User: How does this starting nanobody sit on its target, a plasmid stabilization system protein from Methanomicrobiales?

Target: MTFAVLFRQSAADFLHSLPEKSQRIITAKLAILRIDPYPGSGGDKERLNTDDTEVFRLHIGRTFTAIYLIHTDRNRVEITHLMTIEQAHKRYGRL

Starting nanobody: QVQLVESGGALVQPGGSLRLSCAASGFYIEFTEMRWYRQAPGKEREWVATISSDGRYTAYEDSVKGRFTISRDDARNTVYLQMNSLKPEDTAVYYCAKKKNLPRSPGIVLSWGQGTQVTVSS

Co-folded model of the target and the binder:
């Protein structure tokens, strides 16, 4: 089973503001979410410390973080934000 | 622990305006659907307005369309209800609600605030 990966407009805008090399790196890494969006033992995917709302992050290299939701009823992953790791830390605390 | 704290309820004259606030803690509002409900004395709680998790979709109960506007400020983790052209029938306790995101559960489950009283009196 695979998931469609969709972007909120702000996440798409951030992605398209980056150099082409960075866009390719991010897009390639996000492709893993099509197959398995859930955290495993590897550590690059993690559930944020939130309430009953399952919000996830994926670290992309040492620079970027994708924040995402999983919509299992529709087999969709929604990328809500793309930002630098430092921006994510400031907004959501330690990730 | 999820908390929703409504404020801004007051006594106003018909035709007046109020802005209600719902300060959220224990979660980030940009990841979930938020709603306003109201309950008049002796009546069941009724849906008033919804804002989607990305903030791009809003919906309103027919009797408030054009008069009420739901909005949010993600940086302050706060949801608003701007109420214009208030009528006596808008008198109610207004509740903020958060939709729980339970991707392995089929149902819609809500978390509630404690409410704020709005009274519209001629």

Expert: Mainly through CDR1. All structures and outcomes here are computed, not measured. Numbering is sequential along each chain and follows no antibody scheme.

The binder's Phe31 nestles among target Val55, Ile67, Leu69, Thr80, His81 and Tyr92. Its neighbour Glu30 forms a salt bridge with target Arg91, hydrogen-bonds to Tyr92, rests on His81 and bonds through its backbone to Arg8. Binder Tyr28 lies against target Thr50 and Tyr92, and Phe27 against Asp51. In CDR3, Lys98 pairs with the target's Asp51 and Asp52.

Each trial edits the binder and is compared with the reference, the best design so far.

User: Classify K100Y as affinity-enhancing, affinity-reducing or neutral.

Expert: Affinity-reducing, by prediction. Lys100 in CDR3 only grazes target Asp52, yet the tyrosine variant cannot be placed reliably. A positive charge may suit this acidic loop even without close contact.

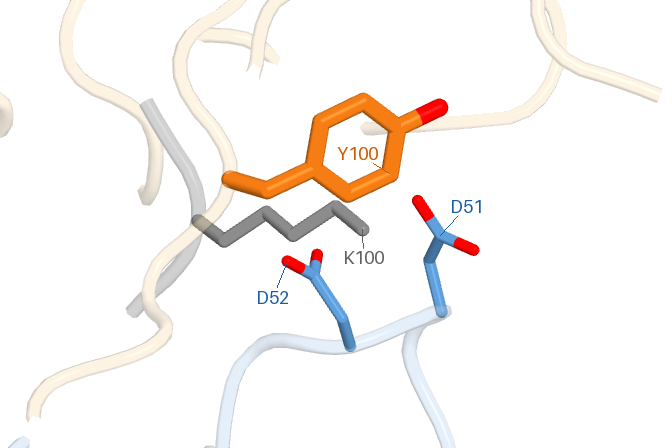
K100Y near target Asp51 and Asp52, with the old side chain gray, the new one orange and target residues blue. Dashes in these pictures mark polar contacts in a single prediction; the text follows the consensus of the predictions, so the two can differ.

User: Verdict on G26R/F31V/R56K?

Expert: Predicted to be strongly detrimental, with no dependable pose. Binder Gly26 and Arg56 only brush target Asp51 and Gln9, respectively, whereas Phe31 covers a largely hydrophobic patch. Shrinking that ring is a plausible cause, though the trial does not isolate it.

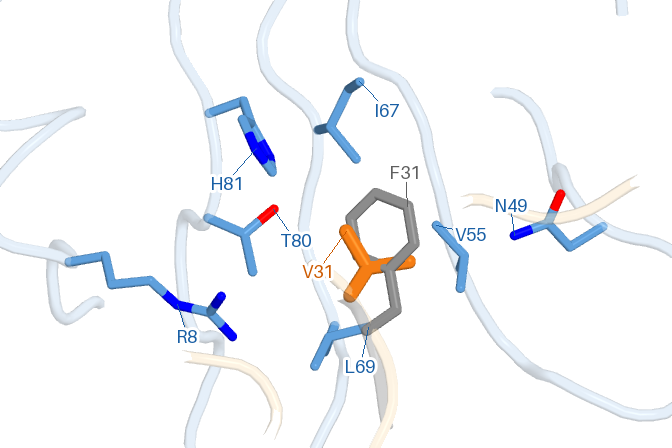
F31V among target residues including Val55, Ile67, Leu69 and His81.

User: Does T32V strengthen the binder's hold?

Expert: Yes, it strengthens predicted binding. Thr32 in CDR1 has no lasting target contact, while valine settles against target Thr53. Replacing a hydroxyl with a methyl keeps the branched shape and probably offers a better nonpolar surface. This variant becomes the reference.

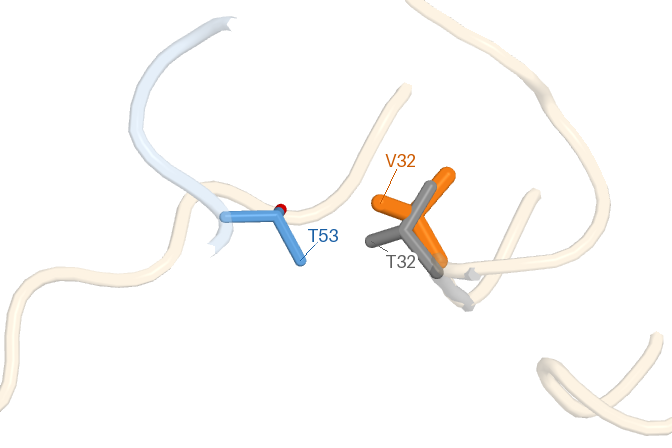
T32V beside target Thr53.

User: Hypothetically, would V32N/S53Y/N101K make binding worse or better?

Expert: Much worse in the model, which finds no convincing placement. In the reference, binder Val32 meets target Thr53, the backbone of Ser53 in CDR2 bonds to target Arg8, and Asn101 in CDR3 hydrogen-bonds with target Asp52. The edits could disturb any of these, so none can be blamed alone.

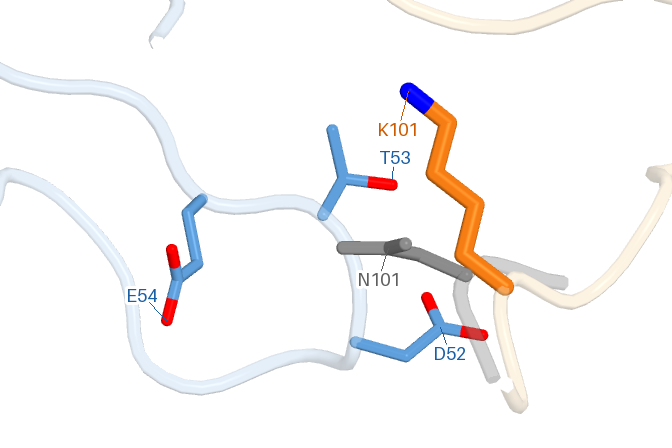
N101K with target Asp52, Thr53 and Glu54.

User: With G26S, is binding tightened or loosened?

Expert: Loosened, by the look of the prediction. Like glycine, serine at this CDR1 position hardly reaches target Asp51. Binder Glu30 gains a hydrogen bond to target His81 and packing against Tyr92, while framework Val2 loses its contact with target Asp51. These mixed changes do not clearly explain the decline.

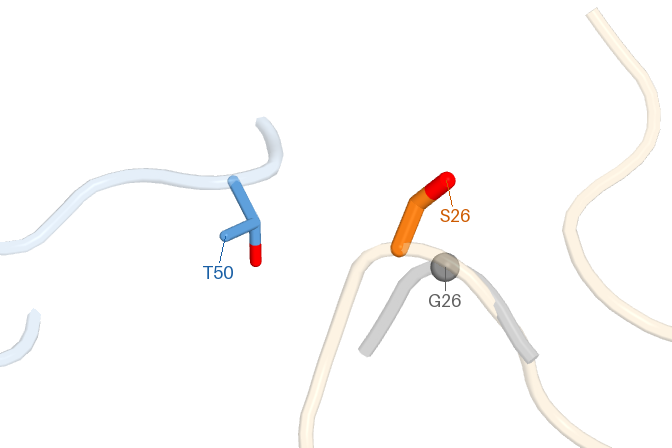
G26S near target Thr50.

User: How would you classify E30W?

Expert: As sharply affinity-reducing in the calculation, with the pose left uncertain. Tryptophan cannot reproduce Glu30's salt bridge to target Arg91, and its bulk probably disrupts the hydrogen bonding to target Tyr92 and Arg8.

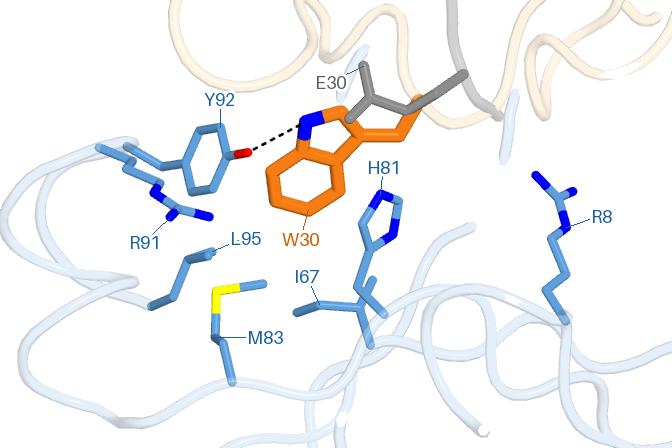
E30W among target residues including Arg8, His81, Arg91 and Tyr92.

User: What is the verdict on Y28W?

Expert: Beneficial, as predicted binding improves. In the reference, binder Tyr28 leans on target Tyr92 and hydrogen-bonds to its backbone. Tryptophan gives up that bond but spreads across target Leu48, Thr50 and Tyr92, suggesting that broad packing is worth more here. Binder Asp54 also no longer sits close to the like-charged target Glu78. Y28W joins T32V in the reference.

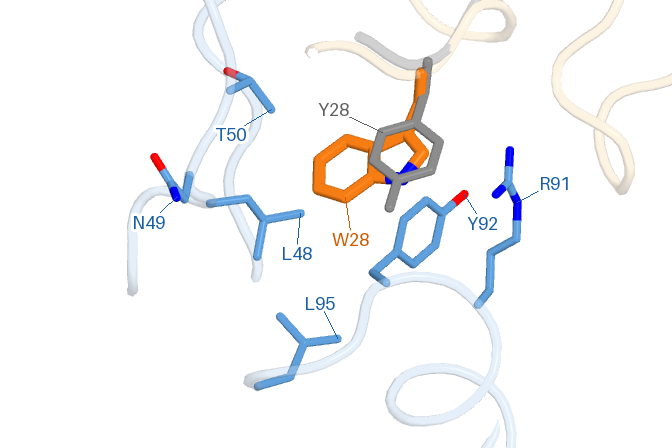
Y28W with nearby target residues including Leu48, Thr50 and Tyr92.

User: Does E30H/F31V/K100H strengthen the hold?

Expert: No, predicted binding gets far weaker, and no trustworthy pose emerges. The binder loses the carboxylate facing target Arg91, the ring on the patch around target Ile67, and the lysine near target Asp52. Histidine, being mostly neutral, is unlikely to replace either charge, but the separate effects are unknown.

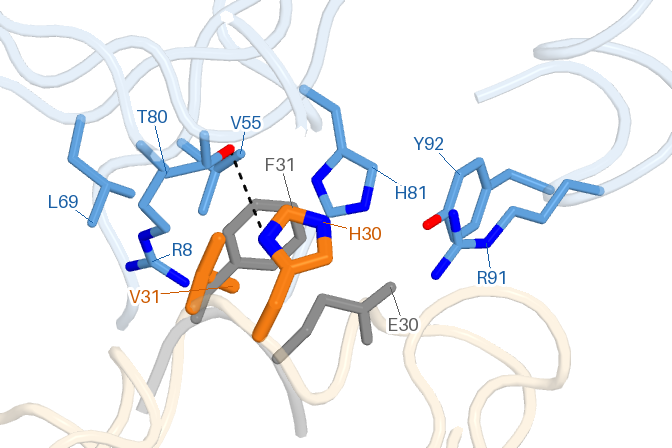
F31V and E30H with target residues including Val55, Leu69, Arg91 and Tyr92.

User: Would D54Y make this binder worse or better?

Expert: Far worse, according to the model, which cannot settle on a bound arrangement. Asp54 in CDR2 rests against target Arg8. A small acidic side chain probably suits that arginine better than a bulky neutral ring.

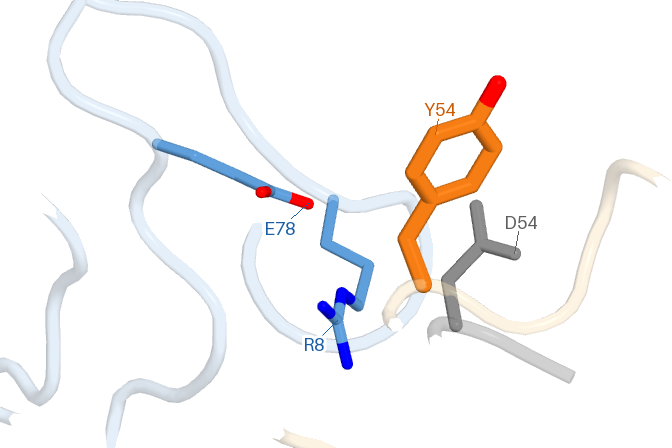
D54Y near target Arg8 and Glu78.

User: Does E30I tighten or loosen binding?

Expert: It is expected to loosen it greatly, and the pose becomes unreliable. Isoleucine's side chain can neither pair with target Arg91 nor hydrogen-bond to Tyr92. Since tryptophan also fails here, losing the carboxylate seems a better explanation than size alone.

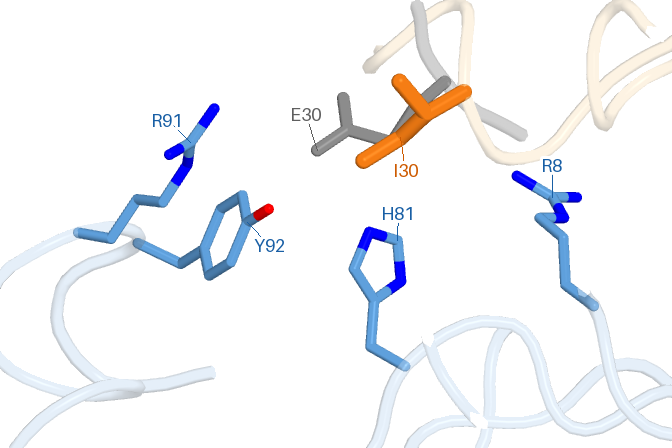
E30I with target Arg8, His81, Arg91 and Tyr92.

User: Classify W28L for affinity.

Expert: Strongly affinity-reducing, by prediction, with no secure placement. Leucine remains hydrophobic but lacks the wide, flat face that tryptophan lays over target Leu48, Thr50 and Tyr92. Hydrophobicity alone appears insufficient.

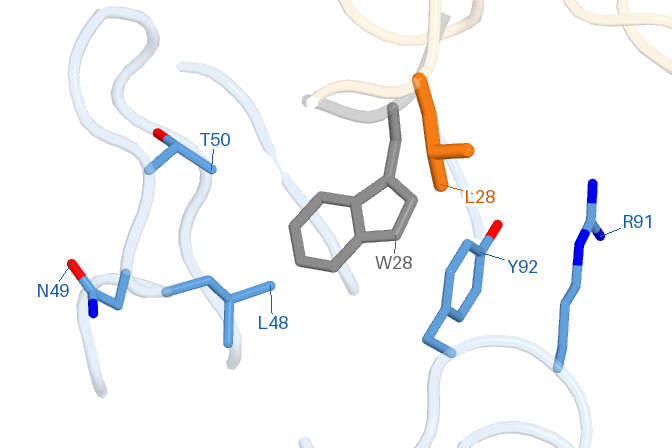
W28L near target residues including Leu48, Thr50 and Tyr92.

User: Your verdict on E30W/K100R/N101K?

Expert: Highly detrimental in the model, and the bound geometry is unclear. Binder Glu30's bridge to target Arg91 is removed, and Asn101, which bonds with target Asp52, is replaced. E30W already fares very poorly alone, so this shows only that the CDR3 edits do not rescue it.

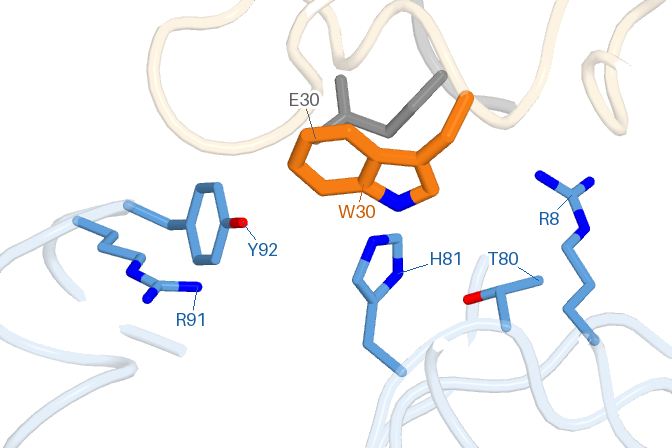
E30W with target Arg8, Thr80, His81, Arg91 and Tyr92.

User: Does W28V give a stronger hold?

Expert: No, computed binding is much weaker, without a credible pose. Valine is shorter even than leucine and probably cannot span target Leu48, Thr50 and Tyr92 as tryptophan does.

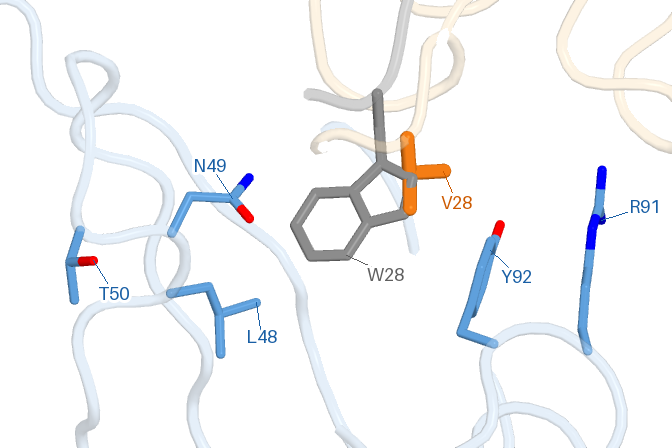
W28V among target residues including Leu48, Asn49, Thr50 and Tyr92.

User: Hypothetically, is V32Q worse or better?

Expert: Much worse, by prediction. Glutamine trades valine's packing on target Thr53 for a hydrogen bond to it, and framework Arg72 is no longer near the like-charged target Arg8. Neither change obviously explains so large a drop. Perhaps the bond does not repay the cost of ordering and desolvating a longer polar side chain.

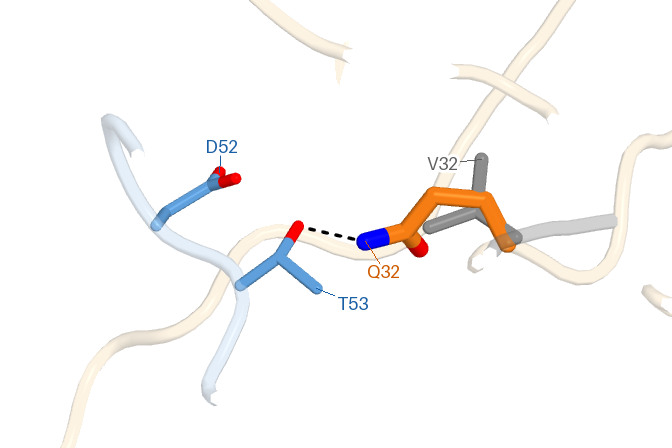
V32Q beside target Asp52 and Thr53.

User: With Y57S/V109R/L110F, is binding tightened or loosened?

Expert: Greatly tightened, by the look of the model. Position 57 in CDR2 and positions 109 and 110 in CDR3 make no persistent target contact before or after, so their contacts do not explain the gain. An indirect effect on loop shape is possible, but no single edit can be credited.

All three enter the reference. In this design, binder Trp28 lies against target Leu48, Asn49, Val55, Tyr92 and Leu95.

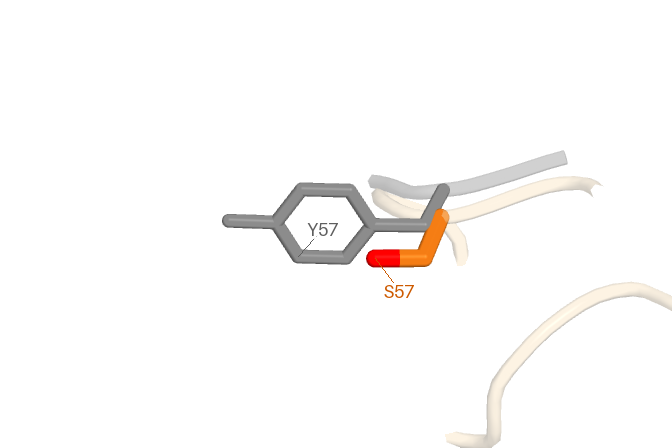
Y57S, with no target residue close enough to be drawn.

User: How does W28F/E30I/N101I classify?

Expert: As heavily affinity-reducing in the prediction, with no well-defined pose. It shrinks the ring facing target Leu48 and Leu95, removes the charge paired with target Arg91, and takes away the amide beside target Asp52. E30I is very damaging alone, so the other two edits cannot be judged here.

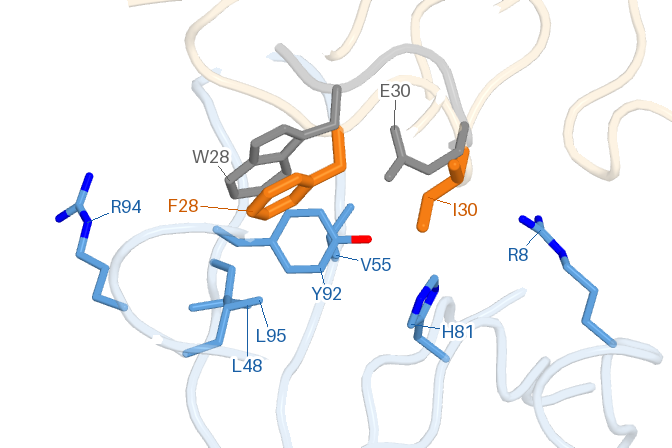
W28F and E30I with target residues including Arg8, Leu48, Tyr92 and Leu95.

User: Verdict on F31L?

Expert: Severely detrimental to predicted binding, leaving the placement in doubt. Binder Phe31 reaches target Val55, Ile67, Leu69, Thr80, His81 and Tyr92. Leucine probably fills that site less fully and lacks a ring to set against the histidine and tyrosine. This single edit shows that Phe31 matters on its own.

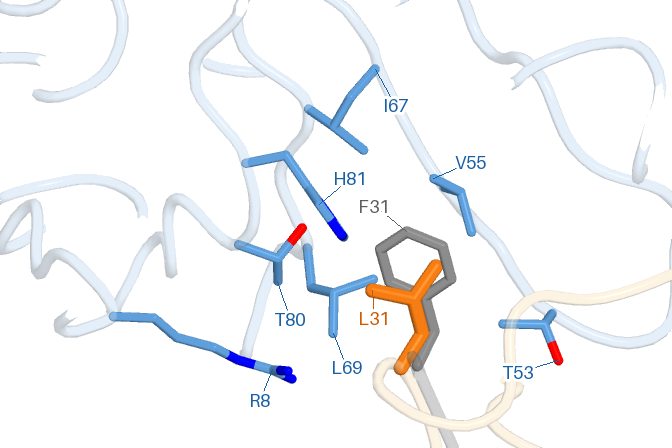
F31L among target residues including Val55, Ile67, Leu69 and His81.

User: Does W28L strengthen the hold when made in the current reference?

Expert: No, modelled binding again gets far weaker. This time the binder shifts: Leu28 keeps target Tyr92 and Leu95 and reaches Ile67, but leaves Leu48, Asn49 and Val55.

Binder Gly26 gains a backbone hydrogen bond with target Tyr92, Glu30 bonds to target His81, and Val32 meets target Thr50. However, Glu30 loses its bonds to target Arg8 and Tyr92, and Phe31 loses target Ile67. The new contacts apparently do not make up for the old arrangement.

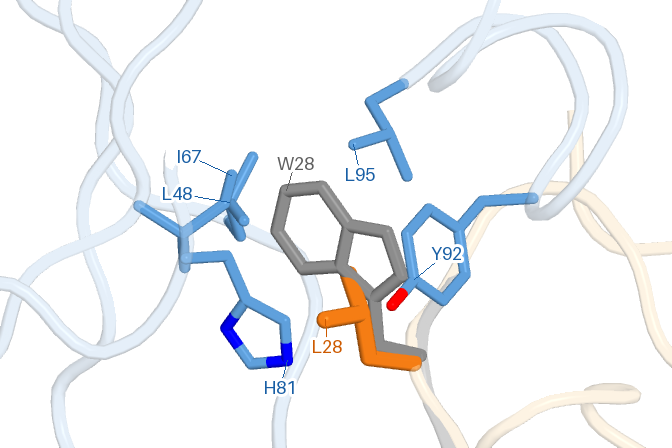
W28L, with the old binder laid onto the new pose, near target Leu48, Ile67, His81, Tyr92 and Leu95.

User: Which design is best overall?

Expert: The one carrying Y28W/T32V/Y57S/V109R/L110F. It is predicted to bind far better than the start, and its interface is modelled with confidence.

Final nanobody: QVQLVESGGALVQPGGSLRLSCAASGFWIEFVEMRWYRQAPGKEREWVATISSDGRSTAYEDSVKGRFTISRDDARNTVYLQMNSLKPEDTAVYYCAKKKNLPRSPGIRFSWGQGTQVTVSS

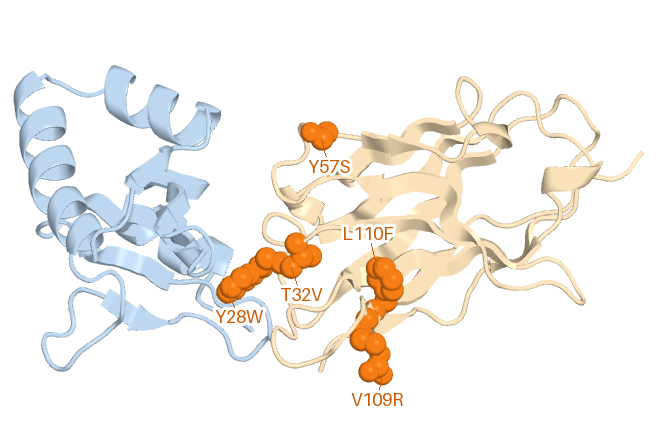
The whole final complex, with the target pale blue, the binder pale orange and side chains that differ from the start as orange spheres.

User: What does this target want from a binder?

Expert: The predictions favor an interface carried by CDR1. That means a broad aromatic Trp28 against target Leu48 and Tyr92, an acidic Glu30 for target Arg91 and Tyr92, Phe31 on the patch around target Val55, Ile67 and Leu69, and a compact, nonpolar Val32 beside target Thr53.

Around that core, they favor keeping binder Asp54 against target Arg8 and Lys100 near the acidic loop. Binder Lys98 and Asn101 also engage that loop, though neither is tested alone. Y57S/V109R/L110F is favored as a set, for unclear reasons.

On the binder, the predictions discourage smaller aliphatic residues at 28 or 31, hydrophobic replacements for Glu30, glutamine at 32, serine at 26, and tyrosine at 54 or 100. At positions 28 and 32, they favor well-fitted packing over an extra hydrogen bond.